The target was plasmid maintenance system killer, a bacterial protein. Its site was a largely helical surface with acidic and hydrophobic side chains and an adjoining loop, and the binder was a nanobody (VHH).

Target sequence: MTEECVVRFEFKKKKIEALYTEEKNAHKYPDVVVDNFFDIMSVIDAAENEQELYPLKGLRFEKLSGRRGKEGQSSLRLNNQWRLIVVIKKDAQGKYILIIDIEDYH

Starting nanobody: QLQLVESGGGLVQAGGSMRLSCAASRNVINFYIGWHRQAPGKQRELVAKIYSTRTRYADSVKGRFTISRDNTKNTVYLQMNSLKVEDTAVYYCAAYDFYTDEAYWGQGTQVTVSS

Folding the sequences together gives this model.
């Protein structure tokens, strides 16, 4: 029995979408970053809405500083060095999560 | 605090099947739970992991191993089919709690696959 009430998400960049859907482009990132990306995407995919993500300390869900933060960008922690960049967007169907990129924060 | 106890390991002939269990001391519905294994002289490696209904497998076990969970029993299972001598290792259950950012490991169970 599976509950299918989950938050929508979309990818801004085809490179990241292909990583998620086809496991392509994994060689462009450290292995641990790819593994953690899939872990975080599993958490996102299972969430009913974006509000369920904020209290998860392990994600380190944080609004970015400066202009990027004013534009709504936030980061989720992949490891000490790498982040998954997302934005909470809204359309006629409601809120969804736009996955922007995997970034080296070192 | 969380305790994990693995069971179900033992000796099995190549080609055989075995089911491992990981019993948690409390509800783990919000945990990322997985099985890792370590053969003598090798680094511990991921075998399979599950979060909610989402699963991932190491390439070496895809199609042969299945991870599943029973939340009413706080238990995660690893069904291992078509076992190979190369699957011989100590198998560990691990759980990660995203709410607290804490990880927990079981003591391990030995699986030995003989030819």
């Amino acid at each position: 029995m599976t509950e299918e009430c989950v938050v929508r998400f979309e990818f801004k960049k085809k490179k990241i979408e292909a990583l998620y859907t086809e496991e392509k482009n994994a060689h462009k990132y450290p292995d641990v970053v790819v593994d953690n990306f899939f872990d975080i995407m599993s958490v996102i995919d299972a969430a009913e809405n974006e509000q369920e993500l904020y209290p998860l300390k392990g994600l380190r869900f944080e609004k970015l500083s400066g202009r990027r933060g004013k534009e709504g960008q936030s980061s989720l922690r992949l490891n000490n060095q790498w982040r998954l960049i997302v934005v909470i967007k809204k359309d006629a169907q409601g809120k969804y999560i736009l996955i922007i990129d995997i970034e080296d924060y070192h | 605090q969380l305790q994990l106890v693995e069971s179900g390991g033992g000796l099995v002939q190549a080609g055989g099947s075995m089911r491992l269990s990981c019993a948690a001391s409390r509800n783990v519905i919000n945990f990322y739970i997985g099985w890792h294994r370590q053969a003598p002289g090798k680094q511990r490696e991921l075998v399979a992991k599950i979060y909610s209904t989402r699963t991932r497998y190491a390439d070496s076990v895809k199609g042969r191993f299945t991870i599943s969970r029973d939340n009413t029993k706080n238990t995660v299972y690893l069904q291992m089919n078509s076992l190979k001598v190369e699957d011989t290792a100590v198998y560990y259950c691990a759980a990660y709690d995203f709410y607290t950012d804490e990880a927990y490991w079981g003591q391990g169970t030995q699986v030995t696959v003989s030819s």

Residues are numbered sequentially along each chain, not by an antibody scheme. At the start, the binder's CDR1 and CDR2 loops faced the target helix from Phe38 to Ala46, while CDR3 lay mainly against target Pro55 to Arg60. All structures and binding effects described here were computed, and none was measured. Each design was made from, and compared with, the best one so far, called the working design.

## Design 1: positions 32 and 101

Mutating Tyr32 to Lys in CDR1 and Asp101 to Gln in CDR3 made the nanobody far less likely to bind, by the model. Tyr32 had hydrogen-bonded to target Asp39 and Ser42, and binder Asp101 had formed a salt bridge with target Arg60. The variant could not be placed reliably, so its contacts were unknown and neither mutation could be blamed alone. Both were dropped.

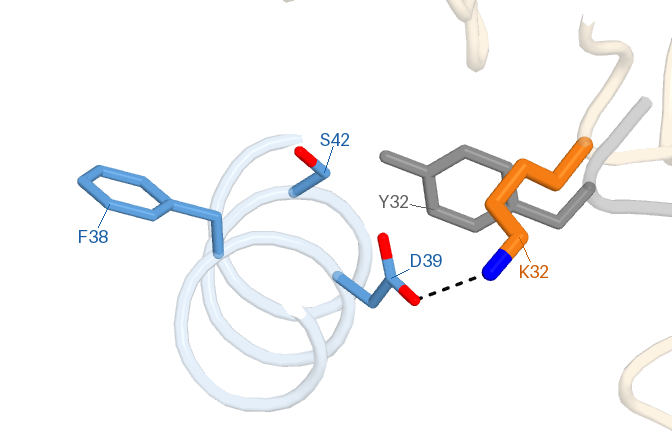
Tyr32 to Lys, with the old side chain in gray, the new in orange, and target Phe38, Asp39 and Ser42 in blue. Each close-up shows one of several predicted models, with close polar atoms joined by dashes; the text counts only contacts that most of the models share.

## Design 2: positions 52 and 100

With Ser52 to Gly in CDR2 and Thr100 to His in CDR3, the design ranked about the same. Serine had only grazed target Ala46, and glycine made no lasting contact. Histidine brushed target Lys57, as threonine had. Little changed at the interface, and the starting nanobody remained the working design.

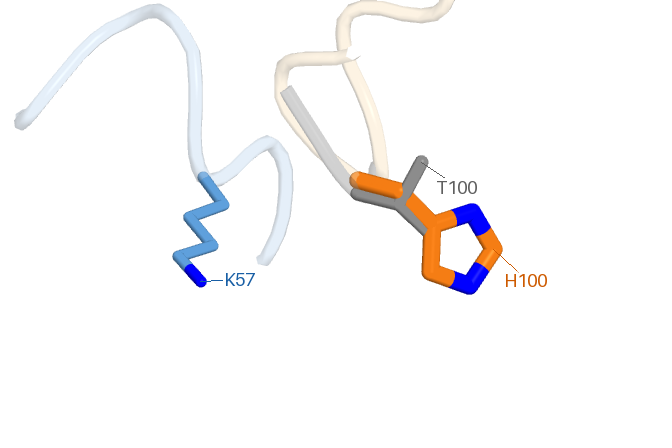
Thr100 to His beside target Lys57.

## Design 3: position 99

Tyr99 to Asn in CDR3 left predicted affinity essentially unchanged. The tyrosine had rested against target Pro55 and Leu56, whereas the smaller asparagine only skimmed those residues and Lys57. The ring's packing therefore seemed to contribute little. The mutation was not kept.

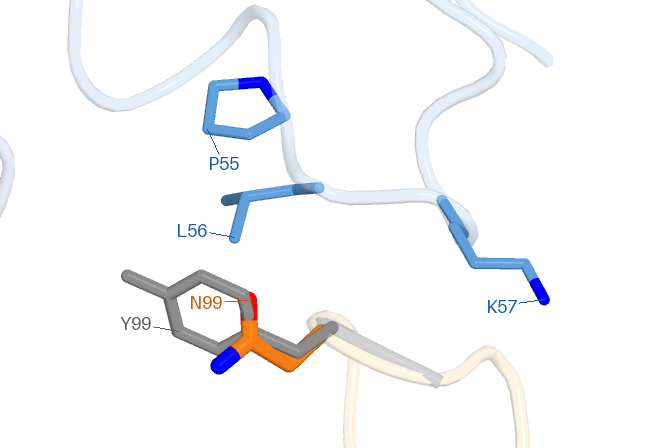
Tyr99 to Asn with target Pro55, Leu56 and Lys57.

## Design 4: positions 31 and 99

Phe31 to Leu in CDR1, together with Tyr99 to Arg in CDR3, was predicted to strengthen binding. Neither residue at position 31 touched the target consistently. Arg99 gave up contact with target Pro55 but stayed against Leu56, and its backbone formed a hydrogen bond with that of target Lys57. Arginine's long aliphatic stem can cover a leucine while its charged tip stays solvated. The contacts pointed to position 99, although this pair alone could not assign credit. Both mutations entered the working design.

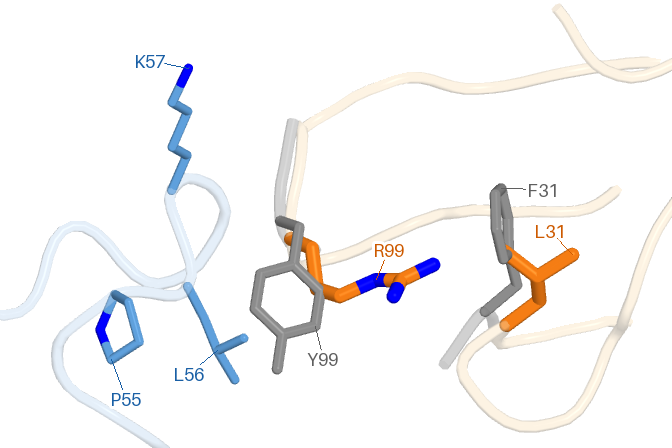
Tyr99 to Arg and Phe31 to Leu, with target Pro55, Leu56 and Lys57.

## Design 5: position 98

Phe98 to Gly in CDR3 ranked far lower. The phenylalanine had nestled among target Asp39, Val43, Leu56, Gly58 and Leu59, with backbone hydrogen bonds to target Lys57 and Gly58. No reliable binding position emerged for the variant. Glycine probably emptied this largely hydrophobic patch and loosened the loop that supplied those bonds. Phe98 stayed.

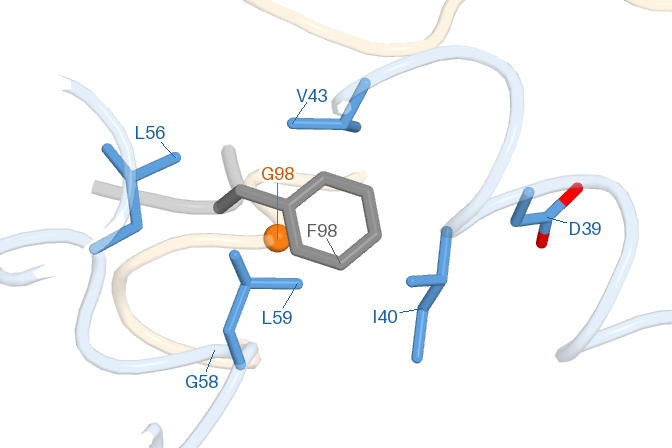
Phe98 to Gly, laid onto the earlier design's pose, with target Asp39, Ile40, Val43, Leu56, Gly58 and Leu59.

## Design 6: position 96

After Tyr96 to Thr in CDR3, the modelled interaction got much weaker. Tyrosine had made only glancing contact with target Gly58, and threonine made none that persisted, too small a difference to explain the drop. However, binder Arg99 also lost its backbone hydrogen bond to target Lys57, suggesting that the ring helped hold CDR3 in shape. The mutation was discarded.

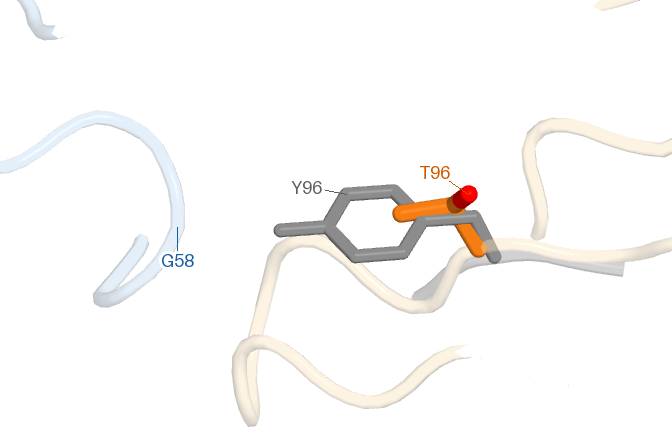
Tyr96 to Thr near target Gly58.

## Design 7: position 51

Tyr51 to Asp in CDR2 left the nanobody about as likely to bind, by the model. Packing against target Ser42, Val43 and Ala46 gave way to a hydrogen bond with Ser42, and the new negative charge sat close to target Asp39. Binder Tyr32 moved its hydrogen bond from target Asp39 to the Val43 backbone, binder Thr53 gained one to target Ser42, and binder Arg54 lost its salt bridge to target Asp45. Gains and losses apparently cancelled, and the working design kept Tyr51.

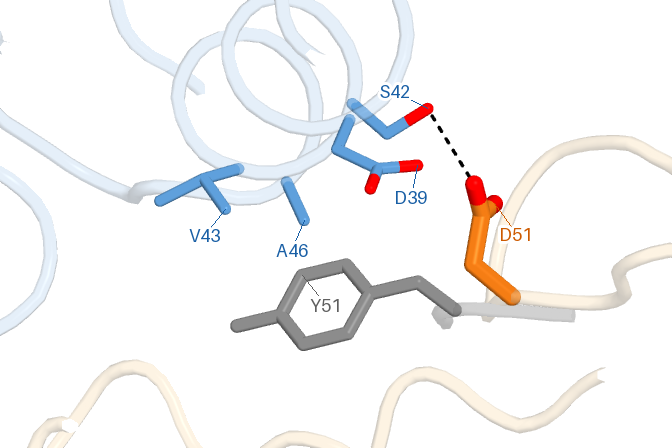
Tyr51 to Asp with target Asp39, Ser42, Val43 and Ala46.

## Design 8: position 52

With Ser52 to Lys in CDR2, predicted affinity was higher. Lysine lay against target Ala46, which serine had scarcely reached, and binder Phe98 gained contact with target Ile40. No new salt bridge appeared, so the benefit may have come from lysine's longer hydrocarbon chain and a closer overall fit. Lys52 was carried forward.

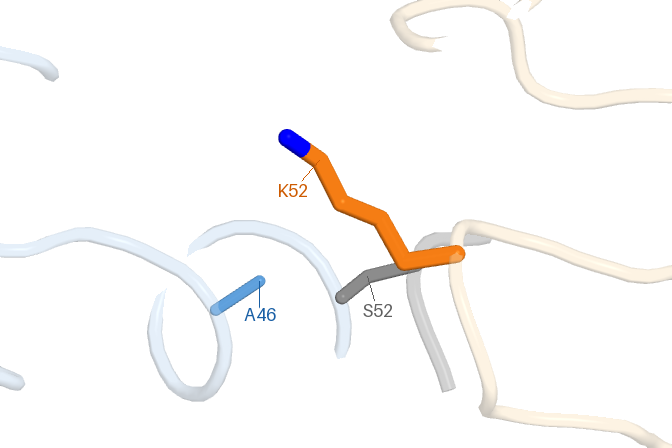
Ser52 to Lys beside target Ala46.

## Design 9: position 99

Arg99 to Tyr, restoring the original CDR3 residue, was predicted to weaken binding. Tyrosine still touched target Leu56 but lacked the backbone hydrogen bond to Lys57. Binder Phe98 lost contact with target Ile40, and a new salt bridge from binder Arg54 to target Glu4 did not compensate. Because Leu31 remained in the binder, this comparison isolated a preference for arginine over tyrosine, and Arg99 was retained.

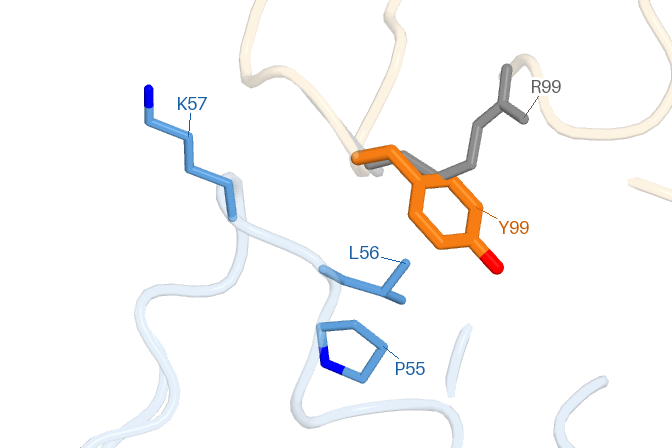
Arg99 to Tyr with target Pro55, Leu56 and Lys57.

## Design 10: position 56

Arg56 to Ser in CDR2 made the modelled interaction much weaker. In the working design, the arginine formed salt bridges with target Asp35 and Asp39 and leaned on Phe38. Serine, short and uncharged, held none of these contacts. The losses spread, as binder Tyr32 let go of target Ser42 and binder Lys49 lost its salt bridge to target Asp35. Serine was rejected.

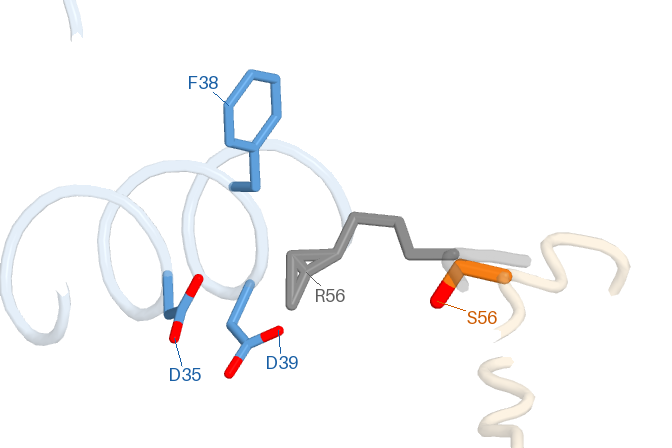
Arg56 to Ser with target Asp35, Phe38 and Asp39.

## Design 11: position 32

Tyr32 to Ile in CDR1 ranked higher. Isoleucine kept the packing against target Asp39 but gave up tyrosine's hydrogen bonds to Asp39 and Ser42. Meanwhile, binder Arg56 gained a hydrogen bond to the backbone of target Asp35. The hydroxyl's bonds were evidently dispensable, and a smaller nonpolar side chain may have let its neighbours settle better on the helix. Ile32 joined the working design.

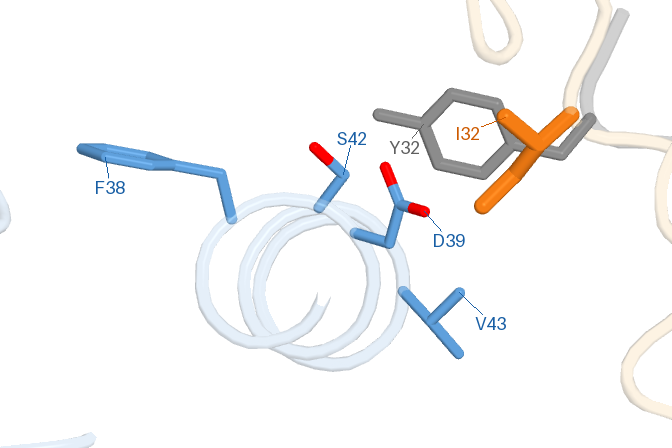
Tyr32 to Ile with target Phe38, Asp39, Ser42 and Val43.

## Design 12: position 56

Arg56 to Asn in CDR2 lowered predicted affinity. Asparagine only brushed target Phe38 and reproduced neither arginine's salt bridges nor its hydrogen bond to the target backbone. Binder Lys49 again parted from target Asp35. A neutral amide seemed to lack the reach and charge for this acidic patch, and it was not adopted.

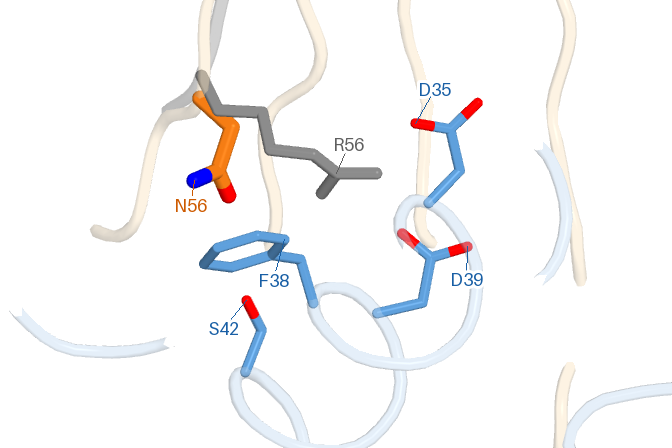
Arg56 to Asn with target Asp35, Phe38, Asp39 and Ser42.

## Design 13: position 56

With Arg56 to Trp in CDR2, the nanobody was far less likely to bind, by the model. Tryptophan made only marginal contact with target Glu23 and Asp35. Arginine's salt bridges and its packing on target Phe38 were gone, as was the bridge from binder Lys49 to target Asp35. Bulk appeared to be no substitute for charge, and the working design stood.

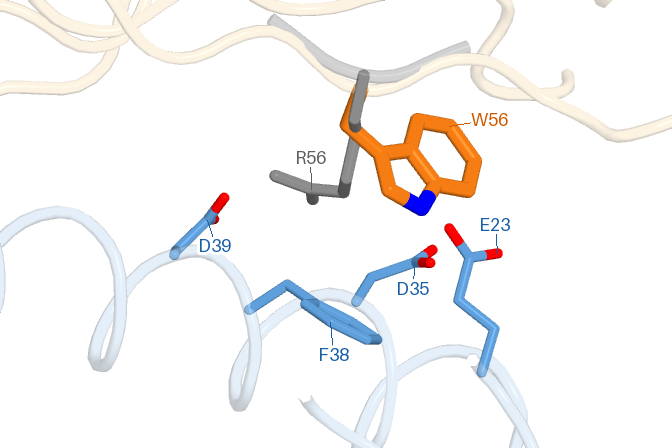
Arg56 to Trp with target Glu23, Asp35, Phe38 and Asp39.

## Design 14: position 100

Thr100 to Val in CDR3 had no appreciable effect on predicted binding. Replacing the hydroxyl with a methyl group preserved both the shape and the faint contact with target Lys57. Binder Arg56 lost its hydrogen bond to the backbone of target Asp35, which suggested that this bond mattered little by itself. Thr100 was left in place.

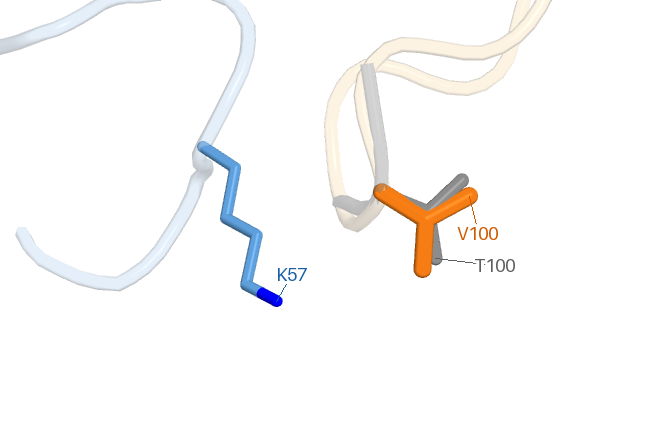
Thr100 to Val beside target Lys57.

## Design 15: position 32

Ile32 to Leu in CDR1 ranked about level with the working design. Both isomers sat against target Asp39, so the exact branching seemed unimportant. Binder Arg54 lost its packing on target Ser42, and binder Phe98 its contact with target Ile40, at no evident cost. Isoleucine was retained.

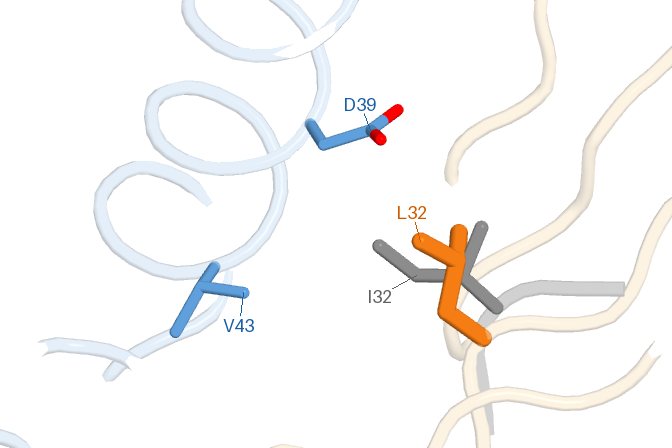
Ile32 to Leu with target Asp39 and Val43.

## Design 16: position 49

After Lys49 to Asn in CDR2, the modelled interaction was about as strong as before. Lysine's salt bridges to target Asp35 and Asp39 were replaced by a hydrogen bond to Asp39, and binder Leu46 came against target Asp35. Binder Arg56 lost its bridge to target Asp39 and its bond to the target backbone, but kept its bridge to Asp35. That surviving charge pair and the new contacts may have been enough. The mutation was not carried forward.

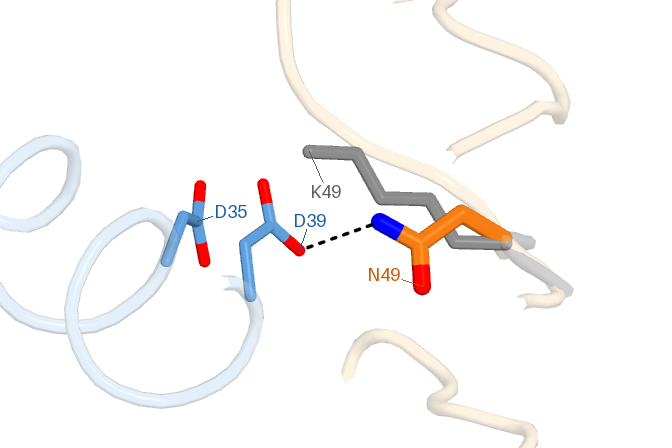
Lys49 to Asn with target Asp35 and Asp39.

## Design 17: position 56

Arg56 to Phe in CDR2 was predicted to weaken binding greatly. The ring preserved the packing against target Phe38 but none of the polar contacts with Asp35 and Asp39. Binder Lys49 also lost its bridge to target Asp35, and binder Arg54 its contact with target Ala46. Covering the target's aromatic ring was apparently not sufficient, and Arg56 stayed.

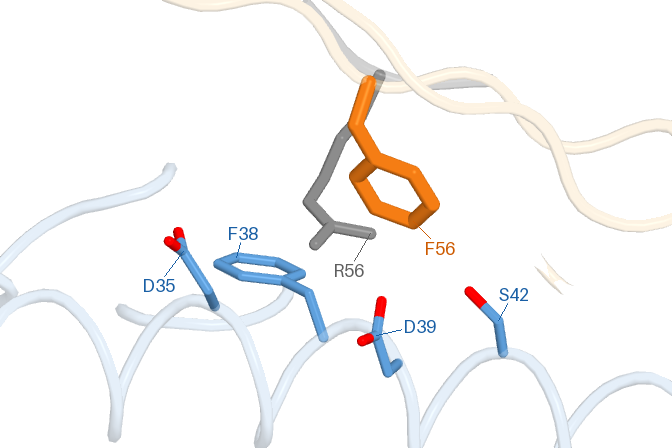
Arg56 to Phe with target Asp35, Phe38, Asp39 and Ser42.

## The final design

Design 11 was the best overall and ranked far higher than the starting nanobody. It carried Phe31 to Leu, Tyr32 to Ile, Ser52 to Lys and Tyr99 to Arg, and its interface was predicted with confidence.

Final nanobody: QLQLVESGGGLVQAGGSMRLSCAASRNVINLIIGWHRQAPGKQRELVAKIYKTRTRYADSVKGRFTISRDNTKNTVYLQMNSLKVEDTAVYYCAAYDFRTDEAYWGQGTQVTVSS

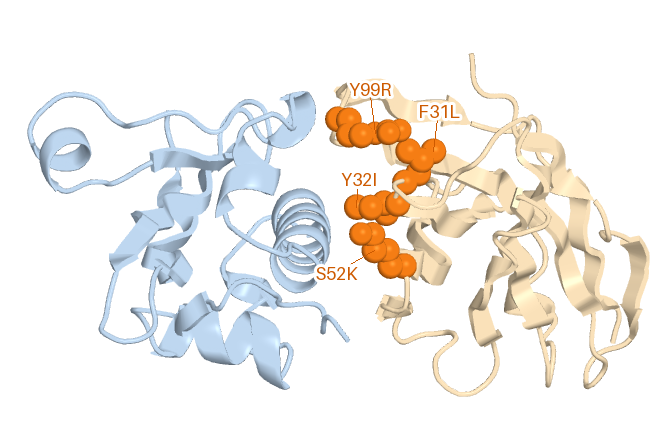
The final complex, with the target in pale blue, the binder in pale orange and the side chains that differ from the start as orange spheres.

## What the target wanted

The predictions favored two anchors on the binder. Phe98 supplied a large hydrophobic side chain for the patch around target Val43, Leu56 and Leu59, while its backbone paired with target Lys57 and Gly58. Binder Arg56 supplied a long, positive side chain for target Asp35 and Asp39. Serine, tryptophan and phenylalanine there ranked far lower and asparagine lower, a difference in degree that the contacts did not explain.

Around these anchors, the model favored tyrosine at binder position 96, probably as loop support, arginine at 99, lysine at 52, and aliphatic isoleucine or leucine at 32. Positions 49, 51 and 100 tolerated the replacements tried. Binder Arg54 and Asp101 formed salt bridges with target Asp45 and Arg60, respectively, but neither their value nor that of binder Leu31 was tested alone.

The changes to avoid, by these predictions, were stripping the side chain from binder position 98, shrinking Tyr96, removing the charge at position 56, and combining Lys32 with Gln101.